# Fitting a helical minibinder to ribonuclease VapC

The starting design was a 93-residue minibinder that laid its first two helices against a mostly helical face of ribonuclease VapC from Actinomycetota. All structures and binding outcomes here are computed predictions, with no measurements behind them.

Target sequence: MTVVVDANVAIAVLNPDHPFHRAAIRRCLTADGVAILSVTRAEALIHPSRLQRLDQANAVLDHLGFRTDPVTDDVADQARALRAAYGNRSFPIVDAVVVAAGVVHGYTIVTCDQKWPDIAEAEIEVLVPE

Starting binder: GLTRKELVEEMFYLFIDFAAEMDLDPEEAKKALKLLKKLYKNSDGGDAKKTYKAFKKLFKDMSKRVEGTDNKKAKKIKKELEKAMEELEKSLQ

The two are predicted to dock like this:
Amino acid sequence: MTVVVDANVAIAVLNPDHPFHRAAIRRCLTADGVAILSVTRAEALIHPSRLQRLDQANAVLDHLGFRTDPVTDDVADQARALRAAYGNRSFPIVDAVVVAAGVVHGYTIVTCDQKWPDIAEAEIEVLVPE
Amino acid sequence: GLTRKELVEEMFYLFIDFAAEMDLDPEEAKKALKLLKKLYKNSDGGDAKKTYKAFKKLFKDMSKRVEGTDNKKAKKIKKELEKAMEELEKSLQ
């Protein structure tokens, strides 16, 4: 089963002190594949880039086998539909794009402590901290 | 005690931190991580001992680099990883 992760899962992976660090890594370890959208990966790498540790952060994601996927037109259109149906300040377009990738491709969407609405089309897995 | 899967999880966390601390070549580290993923998924299978031995060989080569450094954090991680490896090895035979 391939999973798709949001930015906070990737950030947790990259930060040993993050409360979800161990849970995020364990989930990546147990998955058959880990997908991350290109824009989601970019978001997660902003902080390491500011610390001049971009290469090290990329190496960690590569070691975990993260596959970087583009935001295709089908995924963007699905994100529009999800945002229109469920969207508010608790479900911004950047989160909707991640969920849309999961819906379009049949991936489980993995996230940390998120307050998304109940989205009938999506299989969402919320991590529990270690 | 920890189960085989729990020990391999611990080895996975420790190896990622070790690879980052030692700035290991990404392709070299990837080989070791693939073996740990295989070992995790197959910890009770007939190939577990062979997979573990392959990881141990790679890690032994990588860990020699620590001996020539003053990196206390890398040395601590190495020791913790070796402890988890010893526990797993006992479980395997």
């Amino acid at each position: 089963m391939t999973v798709v992760v949001d930015a906070n899962v990737a950030i947790a992976v990259l930060n040993p002190d993050h409360p979800f660090h161990r849970a995020a890594i364990r989930r990546c370890l147990t998955a058959d594949g880990v997908a991350i959208l290109s824009v989601t990966r970019a978001e997660a790498l902003i902080h390491p880039s500011r610390l001049q540790r971009l290469d090290q952060a990329n190496a960690v994601l590569d070691h975990l086998g993260f596959r970087t996927d583009p935001v295709t037109d089908d995924v963007a259109d699905q994100a529009r539909a999800l945002r229109a149906a469920y969207g508010n300040r608790s479900f911004p377009i950047v989160d909707a794009v991640v969920v849309a990738a999961g819906v379009v491709h049949g991936y489980t969407i993995v996230t940390c402590d998120q307050k998304w609405p109940d989205i009938a089309e999506a299989e969402i897995e919320v991590l529990v901290p270690e | 005690g920890l189960t085989r899967k729990e020990l391999v999880e611990e080895m996975f966390y420790l190896f990622i931190d070790f690879a980052a601390e030692m700035d290991l070549d990404p392709e070299e580290a990837k080989k070791a991580l693939k073996l740990l993923k295989k070992l995790y998924k197959n910890s009770d299978g007939g190939d577990a001992k062979k997979t573990y031995k392959a990881f141990k060989k790679l890690f032994k080569d990588m860990s020699k680099r620590v001996e020539g450094t003053d990196n206390k954090k890398a040395k601590k991680i190495k020791k913790e990883l070796e402890k988890a490896m010893e526990e797993l090895e006992k479980s395997l035979q």

On binder helix 1, F12, Y13 and I16 covered a hydrophobic patch formed by target I25, L29, V60 and L64, while E9 met target R26 and E10 paired with target R22. On helix 2, L33 rested against target H63, and Y40 against target L29 and T30. Below, residues belong to the binder unless marked as the target's.

## The patch around target L29 and L64

Trial 1 made K37I, replacing a helix 2 lysine that grazed target C28, L29 and L64. Predicted binding moved downward from the start. The variant could not be placed reliably, so no contacts explained the drop.

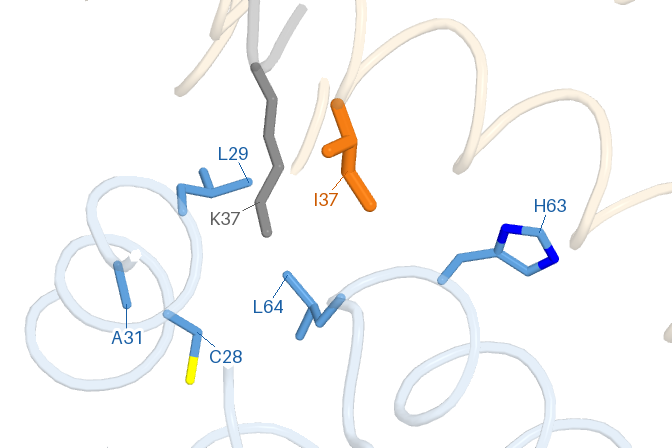
K37I near target C28, L29 and L64, with the old side chain gray, the new one orange and target residues blue. Dashes in these pictures mark polar contacts in a single prediction; the description keeps to bonds found in a majority of the models.

Trial 2 combined D17R, P26A and K37Y. The old residues made only glancing contacts: D17 with target P16 and H21, P26 with target A59, and K37 with the leucine patch. Per the model, the trio probably enhanced recognition greatly, and it became the incumbent, the design to beat and build on.

R17 lay against target P16, hydrogen-bonded to its backbone and formed a salt bridge with target D17. A26 met target D55 and Q56, Y37 spread across target L29, H63, L64 and G65, and K41 gained a hydrogen bond to the backbone of target L29. Better charge matching and a broad aromatic surface plausibly both helped, though their shares could not be separated.

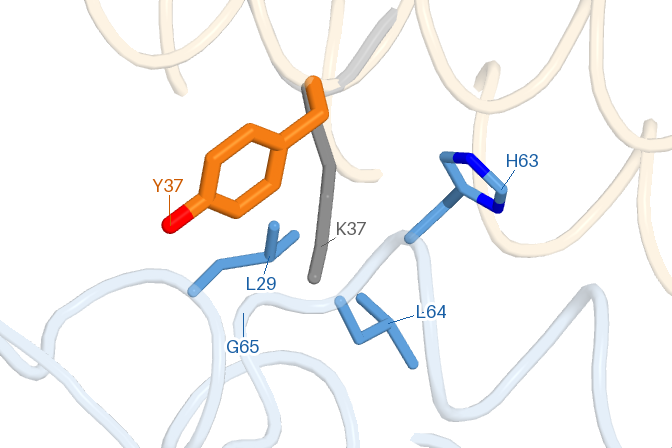
K37Y against target L29, H63, L64 and G65, with the old binder laid onto the new pose.

Trial 3 paired F12M with Y40F. Both rings had rested on target L29, and F12 also reached target L64. The variant's predicted binding fell far short of the incumbent's. No dependable arrangement emerged, leaving the cause and the responsible substitution unclear.

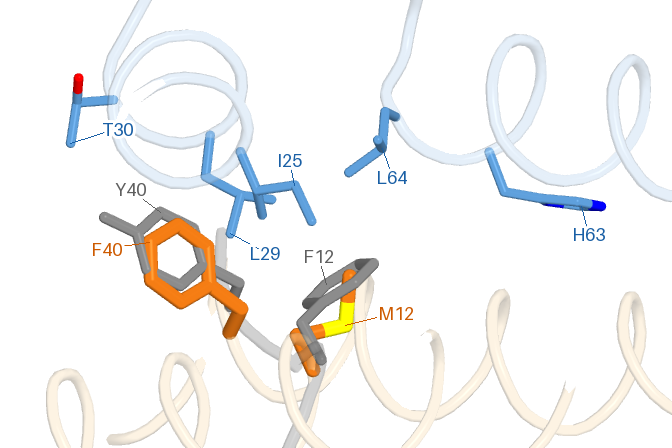
F12M and Y40F near target I25, L29, T30 and L64.

Trial 4 made Y37M, exchanging the ring that spanned target L29, H63, L64 and G65. Modelled binding moved downward. Methionine kept only target L64, and K41 lost its hydrogen bonds to the backbone of target L29 and A31. This single substitution suggested that the tyrosine's breadth mattered, both covering the patch and holding helix 2 in position.

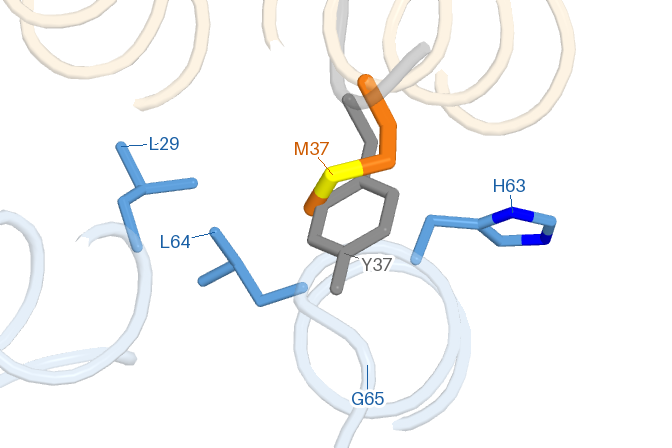
Y37M beside target L29, H63, L64 and G65.

Trial 5 combined Y13D, L33V and Y37A. Y13 had lain against target R22 and I25, hydrogen-bonding to the arginine's backbone; L33 touched target A59, V60 and H63; Y37 covered the leucine patch. Per the model, the set probably impaired recognition. D13 bonded to target H21, but V33 and A37 scarcely reached the surface, the binder shifted, and the E10 and R17 salt bridges disappeared. The smaller side chains likely left too little bulk to seat the helices.

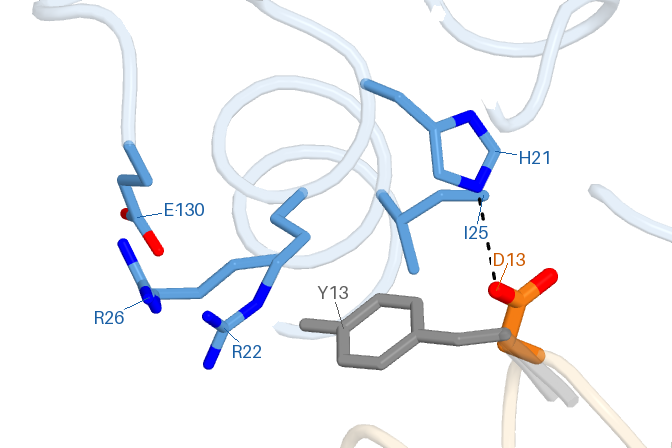
Y13D among target H21, R22 and I25.

Trial 6 made F12V and A20K on helix 1, where F12 contacted target L29 and L64 and A20 just brushed target R53. This variant outperformed the incumbent in predicted binding and replaced it. V12 retained target L29, while K20 lay along target P16 and paired with target D17. The new charge pair may have outweighed the lost packing, although neither substitution was tested alone.

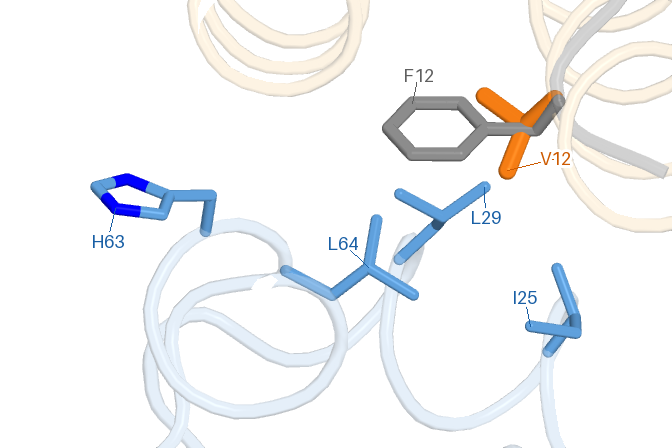
F12V near target I25, L29 and L64.

Trial 7 made K41L, replacing the lysine that hydrogen-bonded to the backbone of target L29 and A31. Computed binding moved sharply downward. L41 found no lasting contact, and new binder backbone bonds to target R53 and Q56 did not compensate. Leucine's side chain cannot donate a hydrogen bond to a carbonyl, so this end of helix 2 probably lost its anchor.

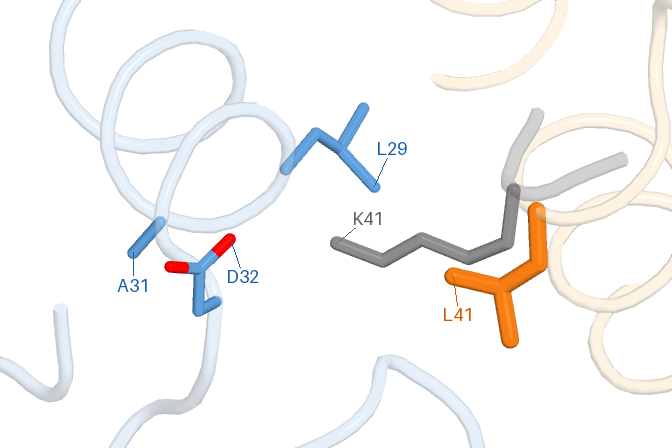
K41L beside target L29, A31 and D32.

## Helix 1 at target R22, and positions away from the interface

Trial 8 combined E10I, Y13L and A26G. E10 had paired with target R22, Y13 engaged target R22 and I25, and A26 touched target D55. Per the model, these substitutions probably impaired recognition severely. L13 preserved the packing but not the hydrogen bond, I10 lost the salt bridge, and G26 only skimmed the target. Missing polar contacts offered a likely reason, and glycine may also have loosened helix 2.

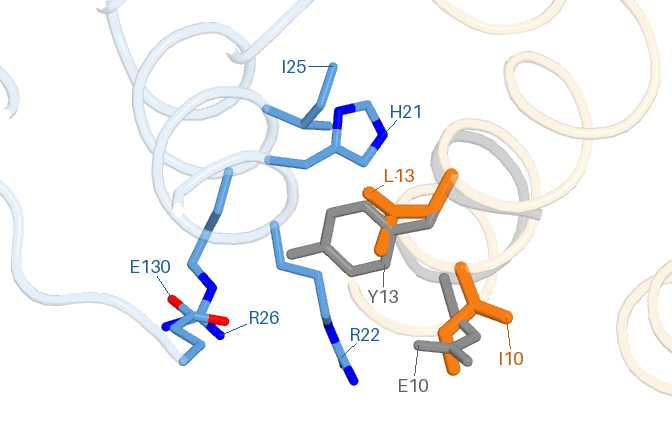
Y13L and E10I near target R22, I25 and R26.

Trial 9 made M85V on helix 4, where methionine had no persistent target contact. The variant's predicted binding paralleled that of the incumbent, which was kept. Valine was equally out of reach, presumably explaining the indifference.

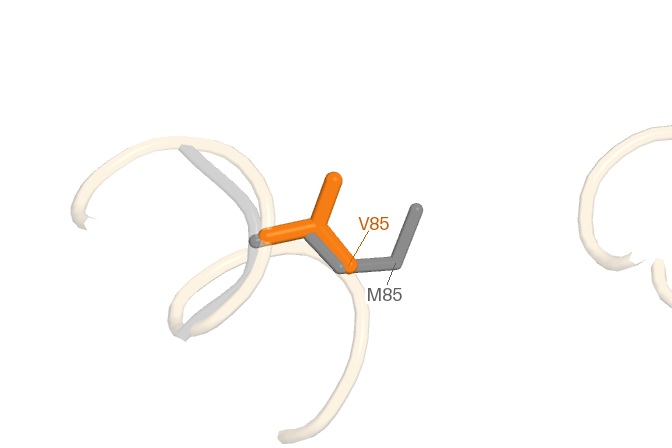
M85V, with no target residue close enough to draw.

Trial 10 paired Y13D with Y37L, replacing the tyrosine on target R22 and I25 and the one on target L29, L64 and G65. Modelled binding moved steeply downward. D13 bonded to target H21, L37 merely grazed target L29 and H63, and both the K20 salt bridge and the K41 hydrogen bonds vanished. As with methionine, an aliphatic residue at position 37 seemed unable to stand in for the ring, though Y13D may have contributed.

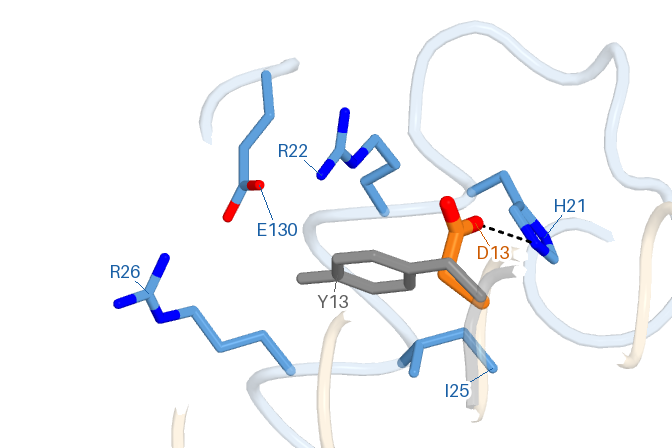
Y13D beside target H21, R22 and I25.

Trial 11 made E9N and Y13S. E9 had paired with target R26 and touched target L29, while Y13 sat on target R22 and I25. Per the model, the pair probably weakened recognition. N9 still touched target R26 but carried no charge to pair with it, and S13 traded the tyrosine's contacts for a hydrogen bond to target H21. That bond apparently could not repay the losses.

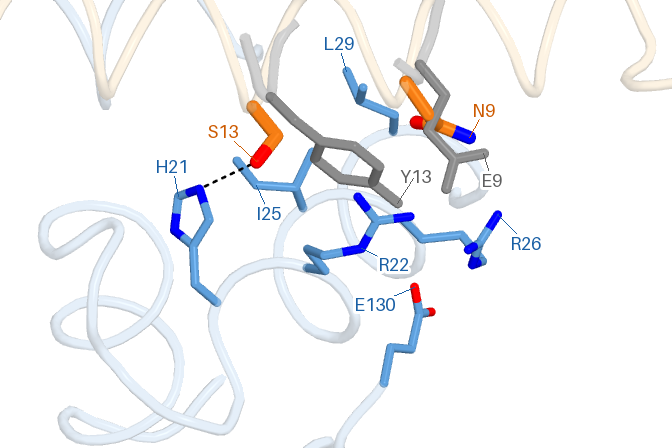
E9N and Y13S near target H21, R22, R26 and L29.

Trial 12 combined Y13M, R17L and K30Y. Y13 had engaged target R22 and I25, R17 leaned on target P16, and K30 on target H63. In the prediction, this variant underperformed the incumbent by a wide margin. Its placement was too uncertain for contacts to explain why.

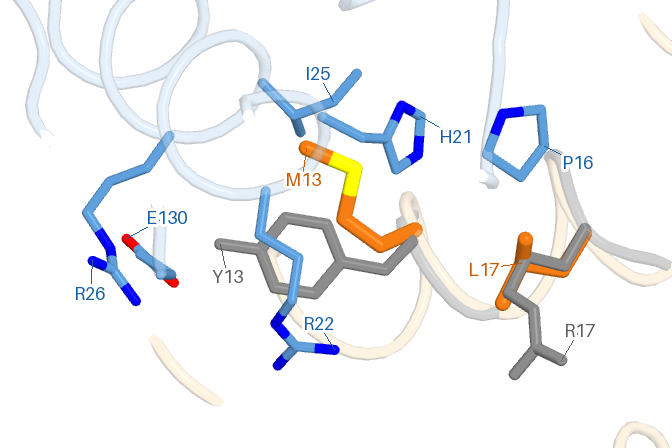
Y13M and R17L near target P16, R22 and I25, with the variant laid onto the earlier design's pose.

Trial 13 made E10W, Y13E and K73R. E10 and Y13 both held target R22, whereas K73 on helix 4 had no regular partner. Predicted binding moved far downward. E13 took over the salt bridge to target R22 but left target I25 behind, W10 hardly touched that arginine, and R73 remained uninvolved. K20 also lost its salt bridge. Relocating the acid seemed a poor replacement for having both an acid and a ring.

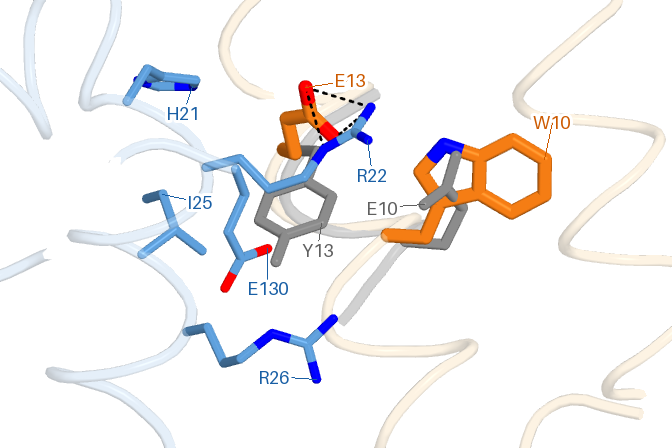
Y13E and E10W near target H21, R22 and I25.

## The binder loop and its flanking helices

Trial 14 combined I16V, D23N and L24K. I16 had rested on target P16, and in the loop D23 paired with target R53 while L24 brushed target Q56. Per the model, the set probably harmed recognition greatly. V16 made only faint contacts, N23 kept a hydrogen bond to target R53, and K24 had no stable partner. Thinner packing and the lost charge pair were both plausible causes.

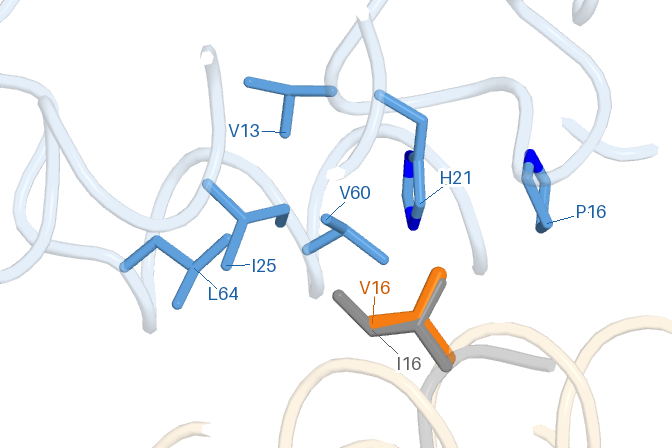
I16V near target V13, P16 and H21.

Trial 15 made E10R and L24H, changing the acid paired with target R22 and the leucine grazing target Q56. The variant's computed binding trailed the incumbent's badly. H24 still only grazed target Q56, but R10 lost contact and the K20 salt bridge broke. Replacing attraction to target R22 with a like charge was the likelier culprit, although it was not isolated.

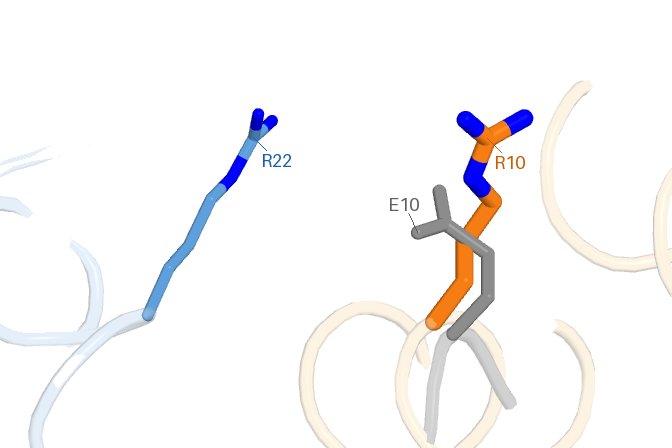
E10R beside target R22.

Trial 16 paired D23Y with K34Y, where D23 formed a salt bridge with target R53 and K34 lay against target H63. Modelled binding moved downward. Each tyrosine made only slight contact with its predecessor's partner, suggesting that the added rings bought little while a charge pair was given up.

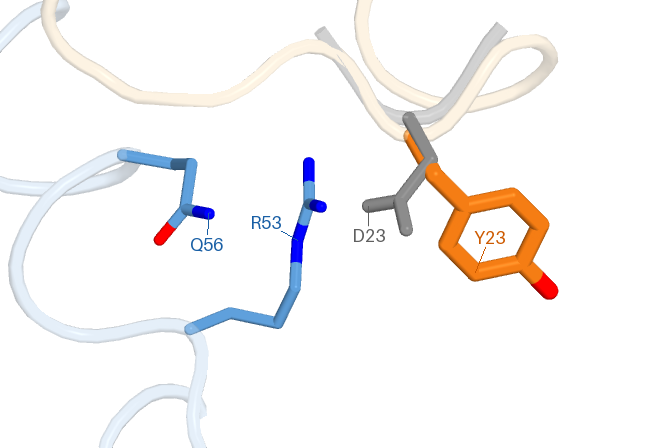
D23Y near target R53 and Q56.

## Helix 2 along target A59 and V60

Trial 17 made A29I, at an alanine that just reached target A59. Per the model, A29I probably enhanced recognition, and the variant became the incumbent. I29 settled against target Q56, A59 and V60, and L33 gained contact with target L64. The larger hydrophobic side chain likely filled space that alanine had left open.

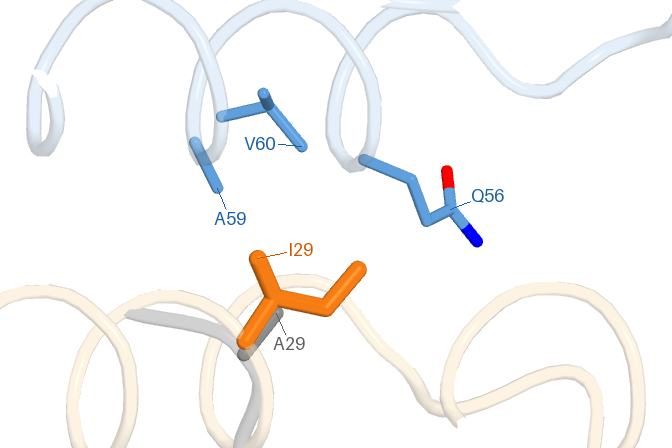
A29I against target Q56, A59 and V60.

Trial 18 made R17V and L33Y. R17 had bonded to the backbone of target P16 and paired with target D17, while L33 sat on target V60 and L64. Predicted binding greatly underperformed the incumbent's. V17 still touched target P16 but lost the polar interactions, and Y33 exchanged target V60 for target H63. Either the missing arginine or an oversized ring could have been responsible.

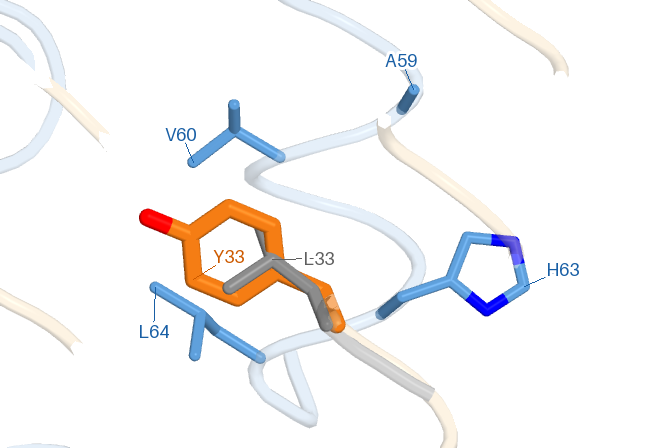
L33Y near target V60, H63 and L64.

## The whole interface

The best design came from trial 17 and carried F12V, D17R, A20K, P26A, A29I and K37Y. Its predicted binding was far better than the start's, and its interface was modelled with confidence.

Final binder: GLTRKELVEEMVYLFIRFAKEMDLDAEEIKKALKLLYKLYKNSDGGDAKKTYKAFKKLFKDMSKRVEGTDNKKAKKIKKELEKAMEELEKSLQ

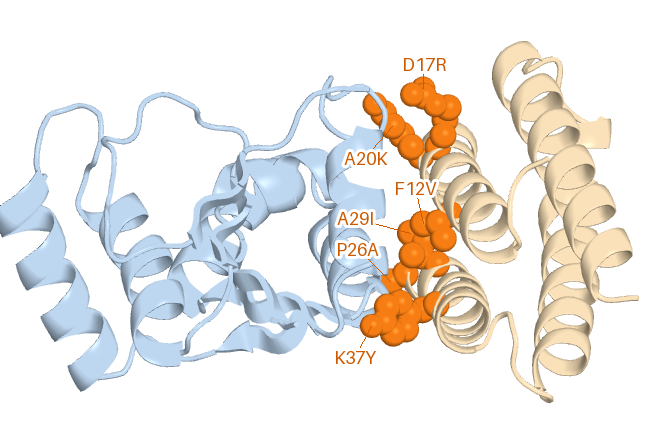
The final complex, with the target pale blue, the binder pale orange and side chains that differ from the start as orange spheres.

The predictions favored a hydrophobic center, with tyrosine at 37 over target L29 and L64, isoleucine at 29 against target A59 and V60, and leucine at 33 alongside. Valine sufficed at 12 in the company of K20, while Y13, I16 and Y40 completed the packing. Every variant lacking Y13 fared worse, though each carried other substitutions too.

Around that center, they favored complementary charges: acids at 9, 10 and 23 facing target R26, R22 and R53, bases at 17 and 20 facing target D17, and lysine at 41 donating hydrogen bonds to the target backbone. Single substitutions gave the clearest evidence for positions 29, 37 and 41. The predictions argued against aliphatic residues at 37, leucine at 41, and combinations that stripped away the surrounding charge pairs.